Side-chain swaps in a nanobody modelled against a Campylobacterales peptidase M23 domain-containing protein

Target sequence, which may be a single domain of the protein: MAPLEDFVVKRKFGNYIDPIYKIKIFNESVILSSNVPNAKVQNVLDGKVIYAKDTAVLEKVVIVENSYGIHTIYAHLSKIAPTIKVGEKIRKGYVIGRVEQDLTFEVTQKNYHIDPLELITVK

Starting nanobody (VHH) sequence: EVQLVESGGGVVQPGGSLRLSCAASGSISNAAKMAWYRQAPGKQRELVALISFFGFIRSADSVKGRFTISRVNAKDTVYLQMNSLRPEDTALYYCYMYRSRGGKPRNYWGQGTLVTVSS

Predicted starting complex, target first:
Amino acid sequence: MAPLEDFVVKRKFGNYIDPIYKIKIFNESVILSSNVPNAKVQNVLDGKVIYAKDTAVLEKVVIVENSYGIHTIYAHLSKIAPTIKVGEKIRKGYVIGRVEQDLTFEVTQKNYHIDPLELITVK
Amino acid sequence: EVQLVESGGGVVQPGGSLRLSCAASGSISNAAKMAWYRQAPGKQRELVALISFFGFIRSADSVKGRFTISRVNAKDTVYLQMNSLRPEDTALYYCYMYRSRGGKPRNYWGQGTLVTVSS
Repeated sequence: MAPLEDFVVKRKFGNYIDPIYKIKIFNESVILSSNVPNAKVQNVLDGKVIYAKDTAVLEKVVIVENSYGIHTIYAHLSKIAPTIKVGEKIRKGYVIGRVEQDLTFEVTQKNYHIDPLELITVK
Repeated sequence: EVQLVESGGGVVQPGGSLRLSCAASGSISNAAKMAWYRQAPGKQRELVALISFFGFIRSADSVKGRFTISRVNAKDTVYLQMNSLRPEDTALYYCYMYRSRGGKPRNYWGQGTLVTVSS
């Protein structure tokens, strides 16, 4: 399951060569760009909300603690859904919030960043 | 404008340890991530380790288990503890900070500190 219904991958996980400076930059997240404005963001894996705040750095952020030491991080949200509360268990497909266009999506396992597209491209 | 200044590089024998420090001239508490990159002669700059705003990490496979990144926001400082050093770890080590504020991404690089691992 993907966190957006209709999207393209704007920025991939892993090494990226900056075309101006020709320097490898490692991207620990993906940016998914919605083809629909003000799109709903949905939870990709059953878990418990452990963080739901507006931050100066990443705008609105929700973090879900999942099974097998996995965390899923939804950042640069324009809105957190009013039903999201820290400590609440939410199922796959539960609406987390909205983005204007771009969602920053991170996945970690045992606090180590892994490629988010491996989580959402394999059932 | 934030400046990053690395220190702690030097010459060390194989199996030795070094601790690199990166002092920022401004607050790192607003950084989306901090990282160490390295560049050996004739090679491209590569990620060594990163630490996100939330404290999640990633490191190169070649240093996993040997190198540990940490950040101390109260000191505006990032560290790289390097253990069990090998000759292939010889490189110029750069501190990196990424900020994304107001939709304007900013990349900050230090000037580097040299680590040489040799007998």

In the starting model, the nanobody lay across several strands of the target and their neighbouring loops. Its CDR2 reached a largely hydrophobic surface that included target Tyr51, Val57, Leu58, Val61, Ile63 and Ile73, and ran alongside the target loop from Asn111 to His113. Nearby, nanobody Lys33 in CDR1 formed a salt bridge with target Glu28 and, like framework Tyr37, hydrogen bonded to the backbone of target Phe26. Nanobody Leu47, Leu50, Tyr96 and Trp109 rested on the target stretch from Ile23 to Glu28.

All structures and effects on binding were computed from a model's assessment of the interface, and none was measured. Residues were numbered sequentially along each chain, without an antibody numbering scheme. Every swap was made in the nanobody, and each mutant was compared with the parent sequence, meaning the best design up to that point.

The first mutant combined isoleucine 57 to arginine with arginine 58 to asparagine, and predicted binding was reduced. Arg57 kept the backbone hydrogen bonds that Ile57 had made with target Asn111 and His113, and still lay against target Tyr112. The shorter Asn58 held on to target Phe26 and the His113 backbone but gave up the packing of Arg58 against Phe13, Tyr112 and His113. Nanobody Ser59 and Lys64 also lost hold of target Tyr112, and nanobody Phe56 of target His113. A looser fit along this loop may explain the decline, although neither swap could be blamed individually.

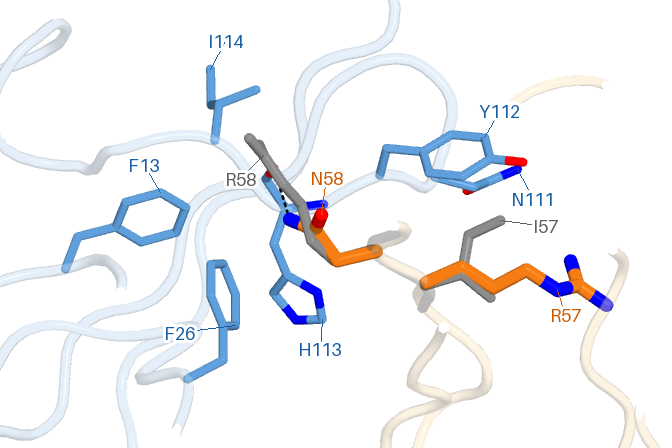
Isoleucine 57 to arginine and arginine 58 to asparagine near target Phe26, Tyr112 and His113, with old side chains in gray, new ones in orange and target residues in blue. Here and below, any dashes link polar atoms that lie close in one sampled model; the text follows the consensus of the predictions, so the two can differ.

Swapping isoleucine 57 to asparagine sharply reduced predicted binding, and the nanobody could no longer be placed with confidence. Ile57 had combined backbone pairing with side-chain packing on target Tyr112. Asparagine can make the same backbone bonds in principle, so its short, polar side chain was probably a poor partner for the tyrosine ring.

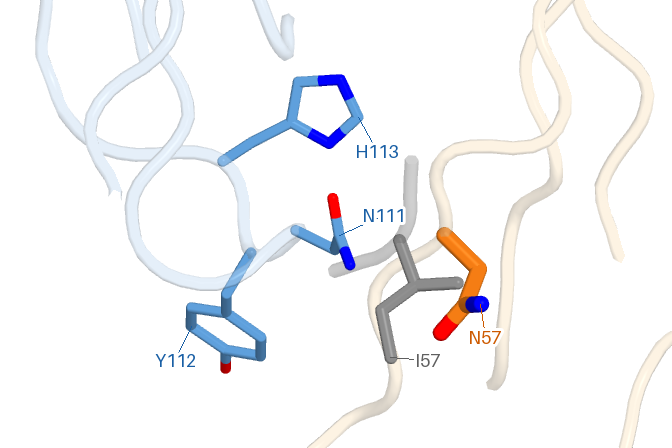
Isoleucine 57 to asparagine beside target Asn111, Tyr112 and His113.

With alanine 32 to tyrosine, in CDR1, predicted binding fell steeply and no reliable complex emerged. Ala32 had only grazed target Val57 and Leu58. A large ring may have found no room there, or may have displaced the neighbouring nanobody loops.

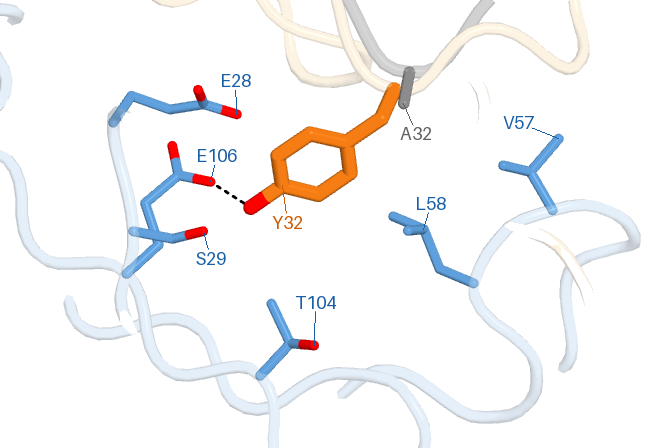
Alanine 32 to tyrosine near target Glu28, Val57 and Leu58.

Phenylalanine 54 to asparagine greatly reduced predicted binding, leaving the docking uncertain. The Phe54 ring in CDR2 had nestled among target Tyr51, Leu58, Val61 and Ile63. A small amide would cover little of this hydrophobic patch and find few hydrogen-bond partners in it, which likely accounted for the loss.

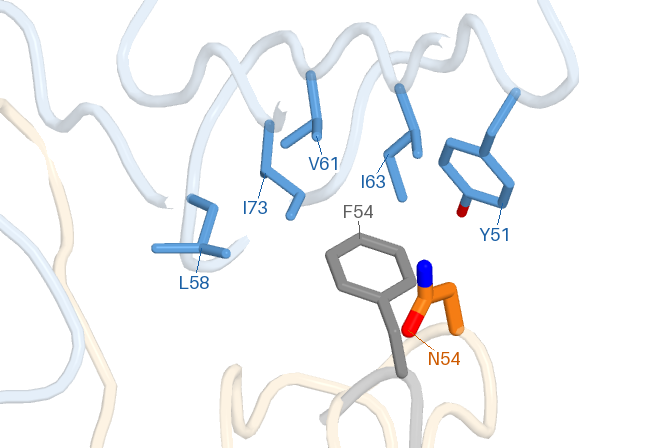
Phenylalanine 54 to asparagine among target Tyr51, Leu58, Val61 and Ile63.

Predicted binding was much reduced by phenylalanine 56 to leucine, which gave no dependable model of the complex. Phe56 had spanned target His71, Ile73, Thr108, Asn111 and His113. Because leucine is also hydrophobic, the result suggested that the reach or flat shape of the ring mattered in this partly polar site.

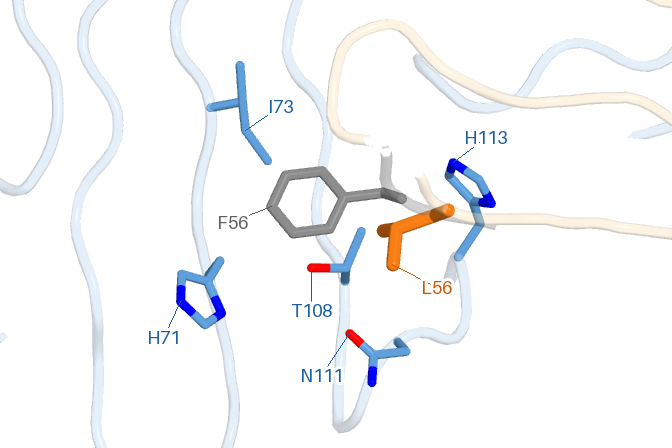
Phenylalanine 56 to leucine among target His71, Ile73, Thr108, Asn111 and His113.

The serine 52 to alanine mutant showed a large reduction in predicted binding and had no well-defined position on the target. Ser52 had made only glancing contact with target His113, too little to explain the effect. The swap removed just a hydroxyl, which may have supported the shape of CDR2 or offered a polar partner to the histidine.

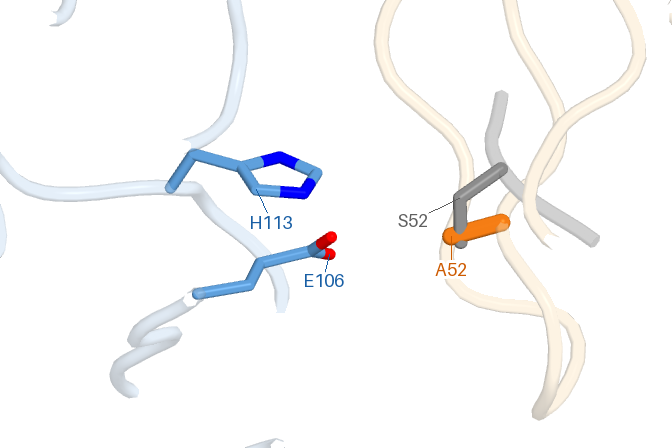
Serine 52 to alanine near target Glu106 and His113.

Changing isoleucine 57 to proline severely reduced predicted binding, and the arrangement of the two proteins became uncertain. Proline lacks an amide hydrogen and restricts the backbone, so it probably disrupted the pairing that Ile57 had made with target Asn111 and His113.

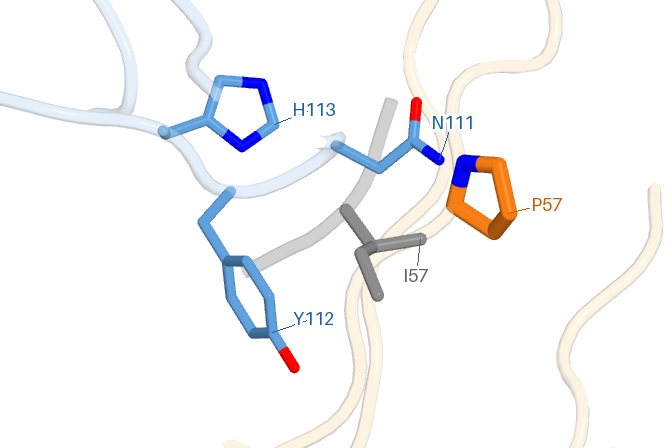
Isoleucine 57 to proline beside target Asn111, Tyr112 and His113.

Arginine 58 to valine greatly improved predicted binding. Val58 packed on target Phe26 and His113, giving up the arginine's contacts with Phe13 and Tyr112 and its hydrogen bond to the His113 backbone. Nanobody Ser52 now packed against target His113 and hydrogen bonded to it. Elsewhere, the contacts of nanobody Tyr37 with target Ile25, Phe56 with target His71, and Ser59 with target Tyr112 dropped away. A compact, nonpolar side chain that favors an extended backbone may have seated CDR2 better between the target's rings, outweighing these losses. Shortening alone seemed an unlikely explanation, since the earlier mutant carrying Asn58 had not benefited. The Val58 mutant became the parent sequence.

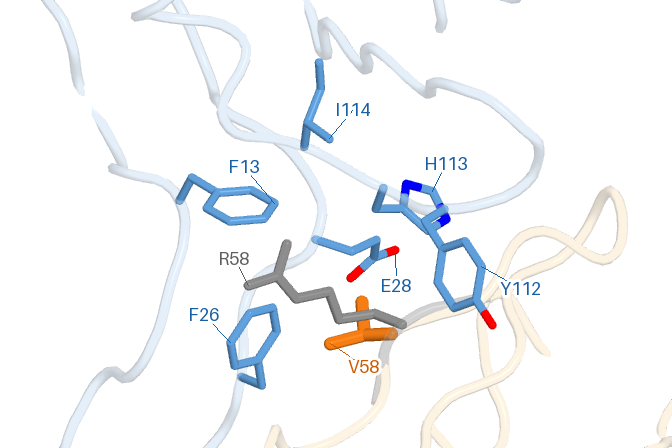
Arginine 58 to valine near target Phe13, Phe26, Tyr112 and His113.

Alanine 31 to leucine together with tyrosine 96 to tryptophan strongly reduced predicted binding, with no trustworthy placement of the nanobody. Ala31 had brushed target Val57, and Tyr96 at the base of CDR3 had packed on target Ile25. Both swaps added bulk and either could have caused crowding, but their effects were not separated.

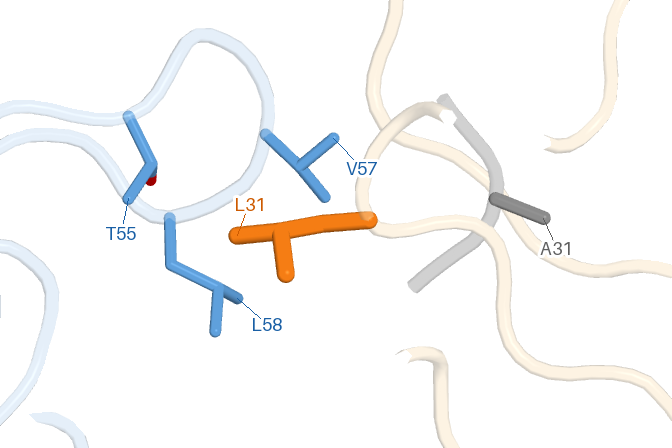
Alanine 31 to leucine near target Thr55, Val57 and Leu58, with the mutant superimposed on the parent's pose.

For phenylalanine 54 to tryptophan combined with phenylalanine 56 to arginine, predicted binding was reduced. Trp54 kept the hydrophobic contacts of Phe54 and extended to target Ile73. Arg56 lost Ile73, stayed against target Thr108, Asn111 and His113, and added a hydrogen bond to the backbone of target Lys110. Nanobody Phe53 meanwhile came away from target Leu58. The larger ring may have nudged the loop, or the charged group may have been a poor substitute for phenylalanine. In either case, the new contacts brought no net benefit.

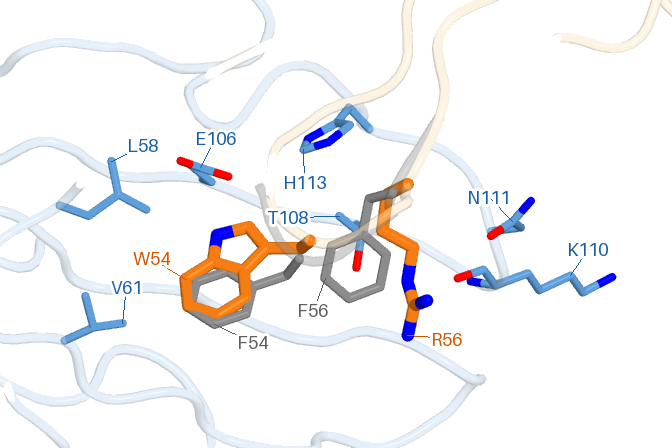
Phenylalanine 54 to tryptophan and phenylalanine 56 to arginine near target Leu58, Val61, Thr108, Lys110 and His113.

Phenylalanine 54 to asparagine, this time on the Val58 parent, again caused a steep drop in predicted binding and left the complex ill defined. The gain from Val58 apparently could not make up for removing the ring from target Tyr51, Leu58, Val61 and Ile63.

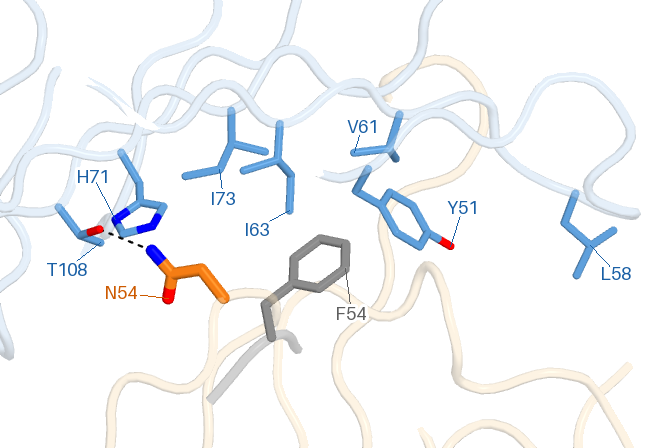
Phenylalanine 54 to asparagine in the Val58 background, among target Tyr51, Leu58, Val61 and Ile63.

When serine 29 to glycine was paired with valine 58 to glutamine, predicted binding was heavily reduced and no convincing docking was found. Ser29 had scarcely reached target Val57, whereas Val58 had packed on target Phe26 and His113. A longer, polar residue at position 58 may have undone that fit, though glycine could also have loosened CDR1.

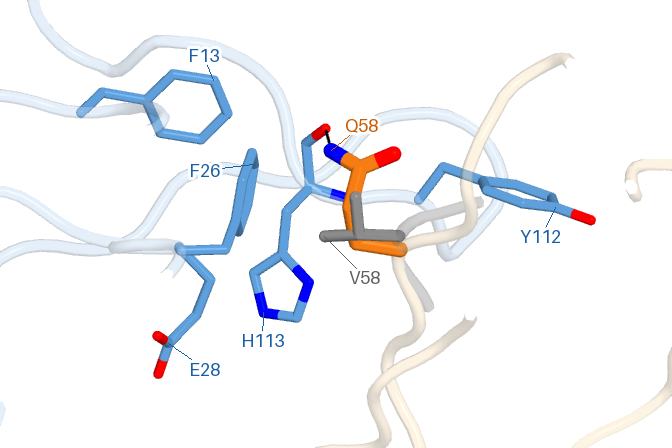
Valine 58 to glutamine near target Phe26, Glu28 and His113.

Phenylalanine 54 to arginine reduced predicted binding by a wide margin and yielded no reliable structure for the pair. It would have put a charge where the ring had met target Tyr51, Leu58, Val61 and Ile63. Together with the asparagine mutants, this pointed to a patch that needed hydrophobic character as well as bulk.

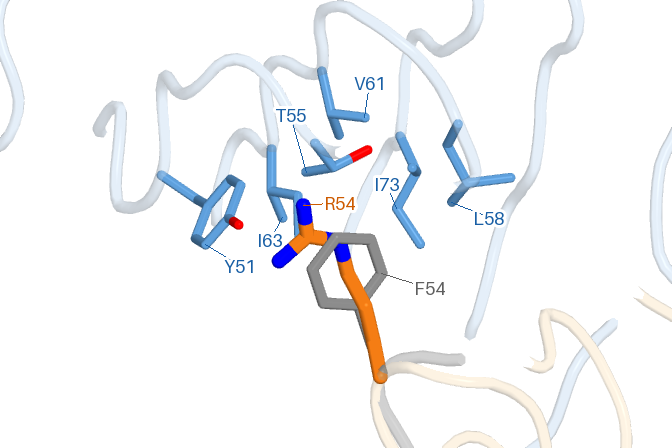
Phenylalanine 54 to arginine among target Tyr51, Leu58, Val61 and Ile63, with the mutant superimposed on the parent's pose.

A large reduction in predicted binding followed phenylalanine 53 to leucine, and the nanobody's position became doubtful. Phe53 had covered target Thr55, Val57 and Leu58. A broad aromatic face probably suited this loop better than a smaller, branched side chain.

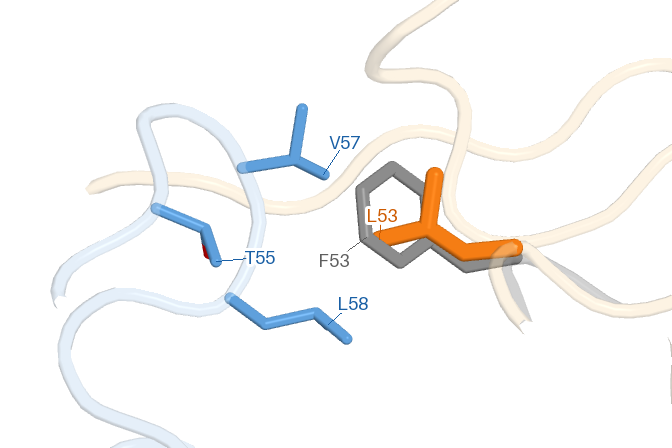
Phenylalanine 53 to leucine beside target Thr55, Val57 and Leu58.

Phenylalanine 53 to tyrosine, made together with proline 105 to phenylalanine, improved predicted binding. Tyr53 kept a ring on target Val57 and Leu58, though it no longer touched Thr55. In CDR3, where Pro105 had made no consistent contact, Phe105 now packed on target Val57. Covering this valine from both CDR2 and CDR3 plausibly helped, but neither swap was tested alone. Both were carried into the new parent sequence.

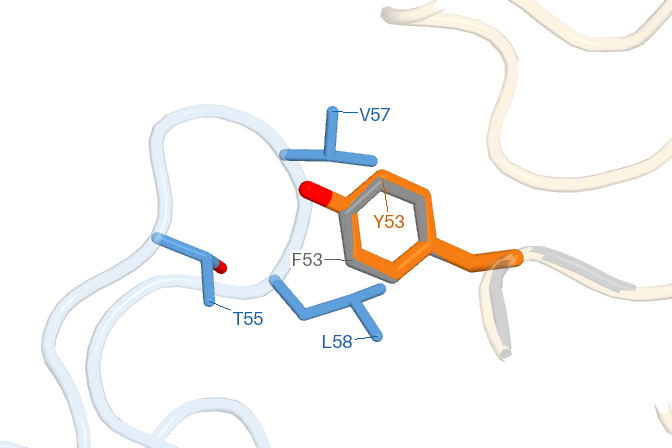
Phenylalanine 53 to tyrosine beside target Thr55, Val57 and Leu58.

Predicted binding was improved by isoleucine 57 to phenylalanine. Like Ile57, Phe57 paired with the backbone of target Asn111 and His113 and packed on target Tyr112, so a change of partners did not explain the gain. An aromatic ring may simply have met the tyrosine more fully than the other side chains tried here. This swap was also retained.

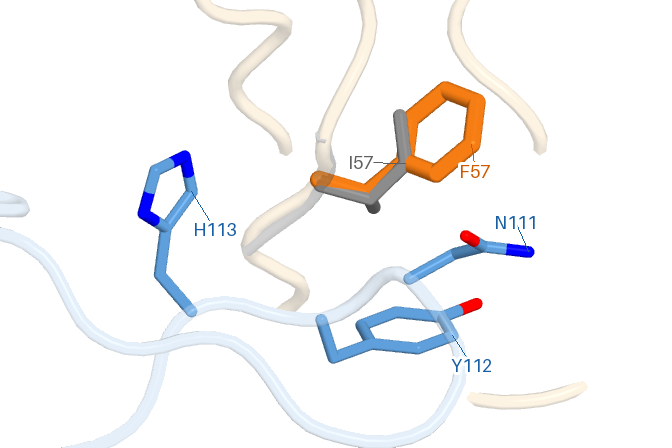
Isoleucine 57 to phenylalanine beside target Asn111, Tyr112 and His113.

The best design overall thus carried Tyr53, Phe57, Val58 and Phe105. Its interface was modelled with confidence, and its predicted binding was greatly improved over the start.

Final nanobody sequence: EVQLVESGGGVVQPGGSLRLSCAASGSISNAAKMAWYRQAPGKQRELVALISYFGFFVSADSVKGRFTISRVNAKDTVYLQMNSLRPEDTALYYCYMYRSRGGKFRNYWGQGTLVTVSS

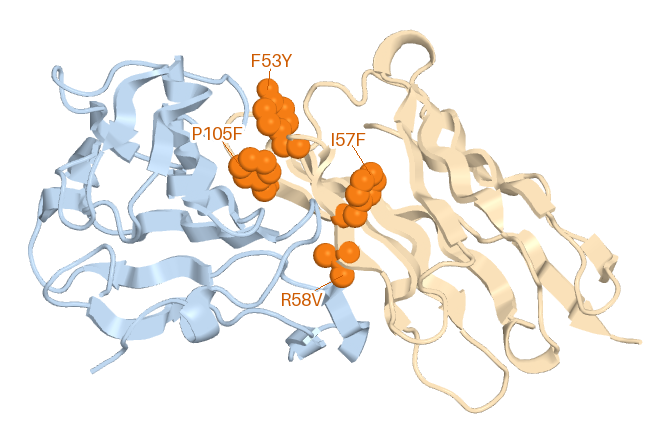
The final complex, with the target in pale blue, the nanobody in pale orange and the side chains that differ from the start as orange spheres.

Taken together, the predictions favored an interface carried by an aromatic-rich CDR2. The preferred nanobody residues were phenylalanine at 54 for the hydrophobic patch of target Tyr51, Leu58, Val61 and Ile63, and phenylalanine at 56 for the site between target Ile73 and His113. Position 57 did best with a backbone able to pair with target Asn111 and His113 and a ring to meet Tyr112. Around target His113, the models favored serine at 52 as a hydrogen-bond partner and a compact valine at 58, which also touched target Phe26. An aromatic residue at 53 suited target Val57 and Leu58, with tyrosine favored only as tested alongside Phe105. The bonds from nanobody Lys33 and Tyr37 to the target's Phe26 backbone, and from Lys33 to Glu28, were present in both the starting and final models but were never probed.

The predictions disfavored polar or charged residues at 54, leucine in place of the rings at 53 and 56, asparagine or proline at 57, removal of the Ser52 hydroxyl, and a bulky ring at 32. The evidence against larger residues at 31 and 96, glycine at 29, tryptophan at 54, arginine at 56 or 57, and amides at 58 was less direct, because it came only from paired swaps.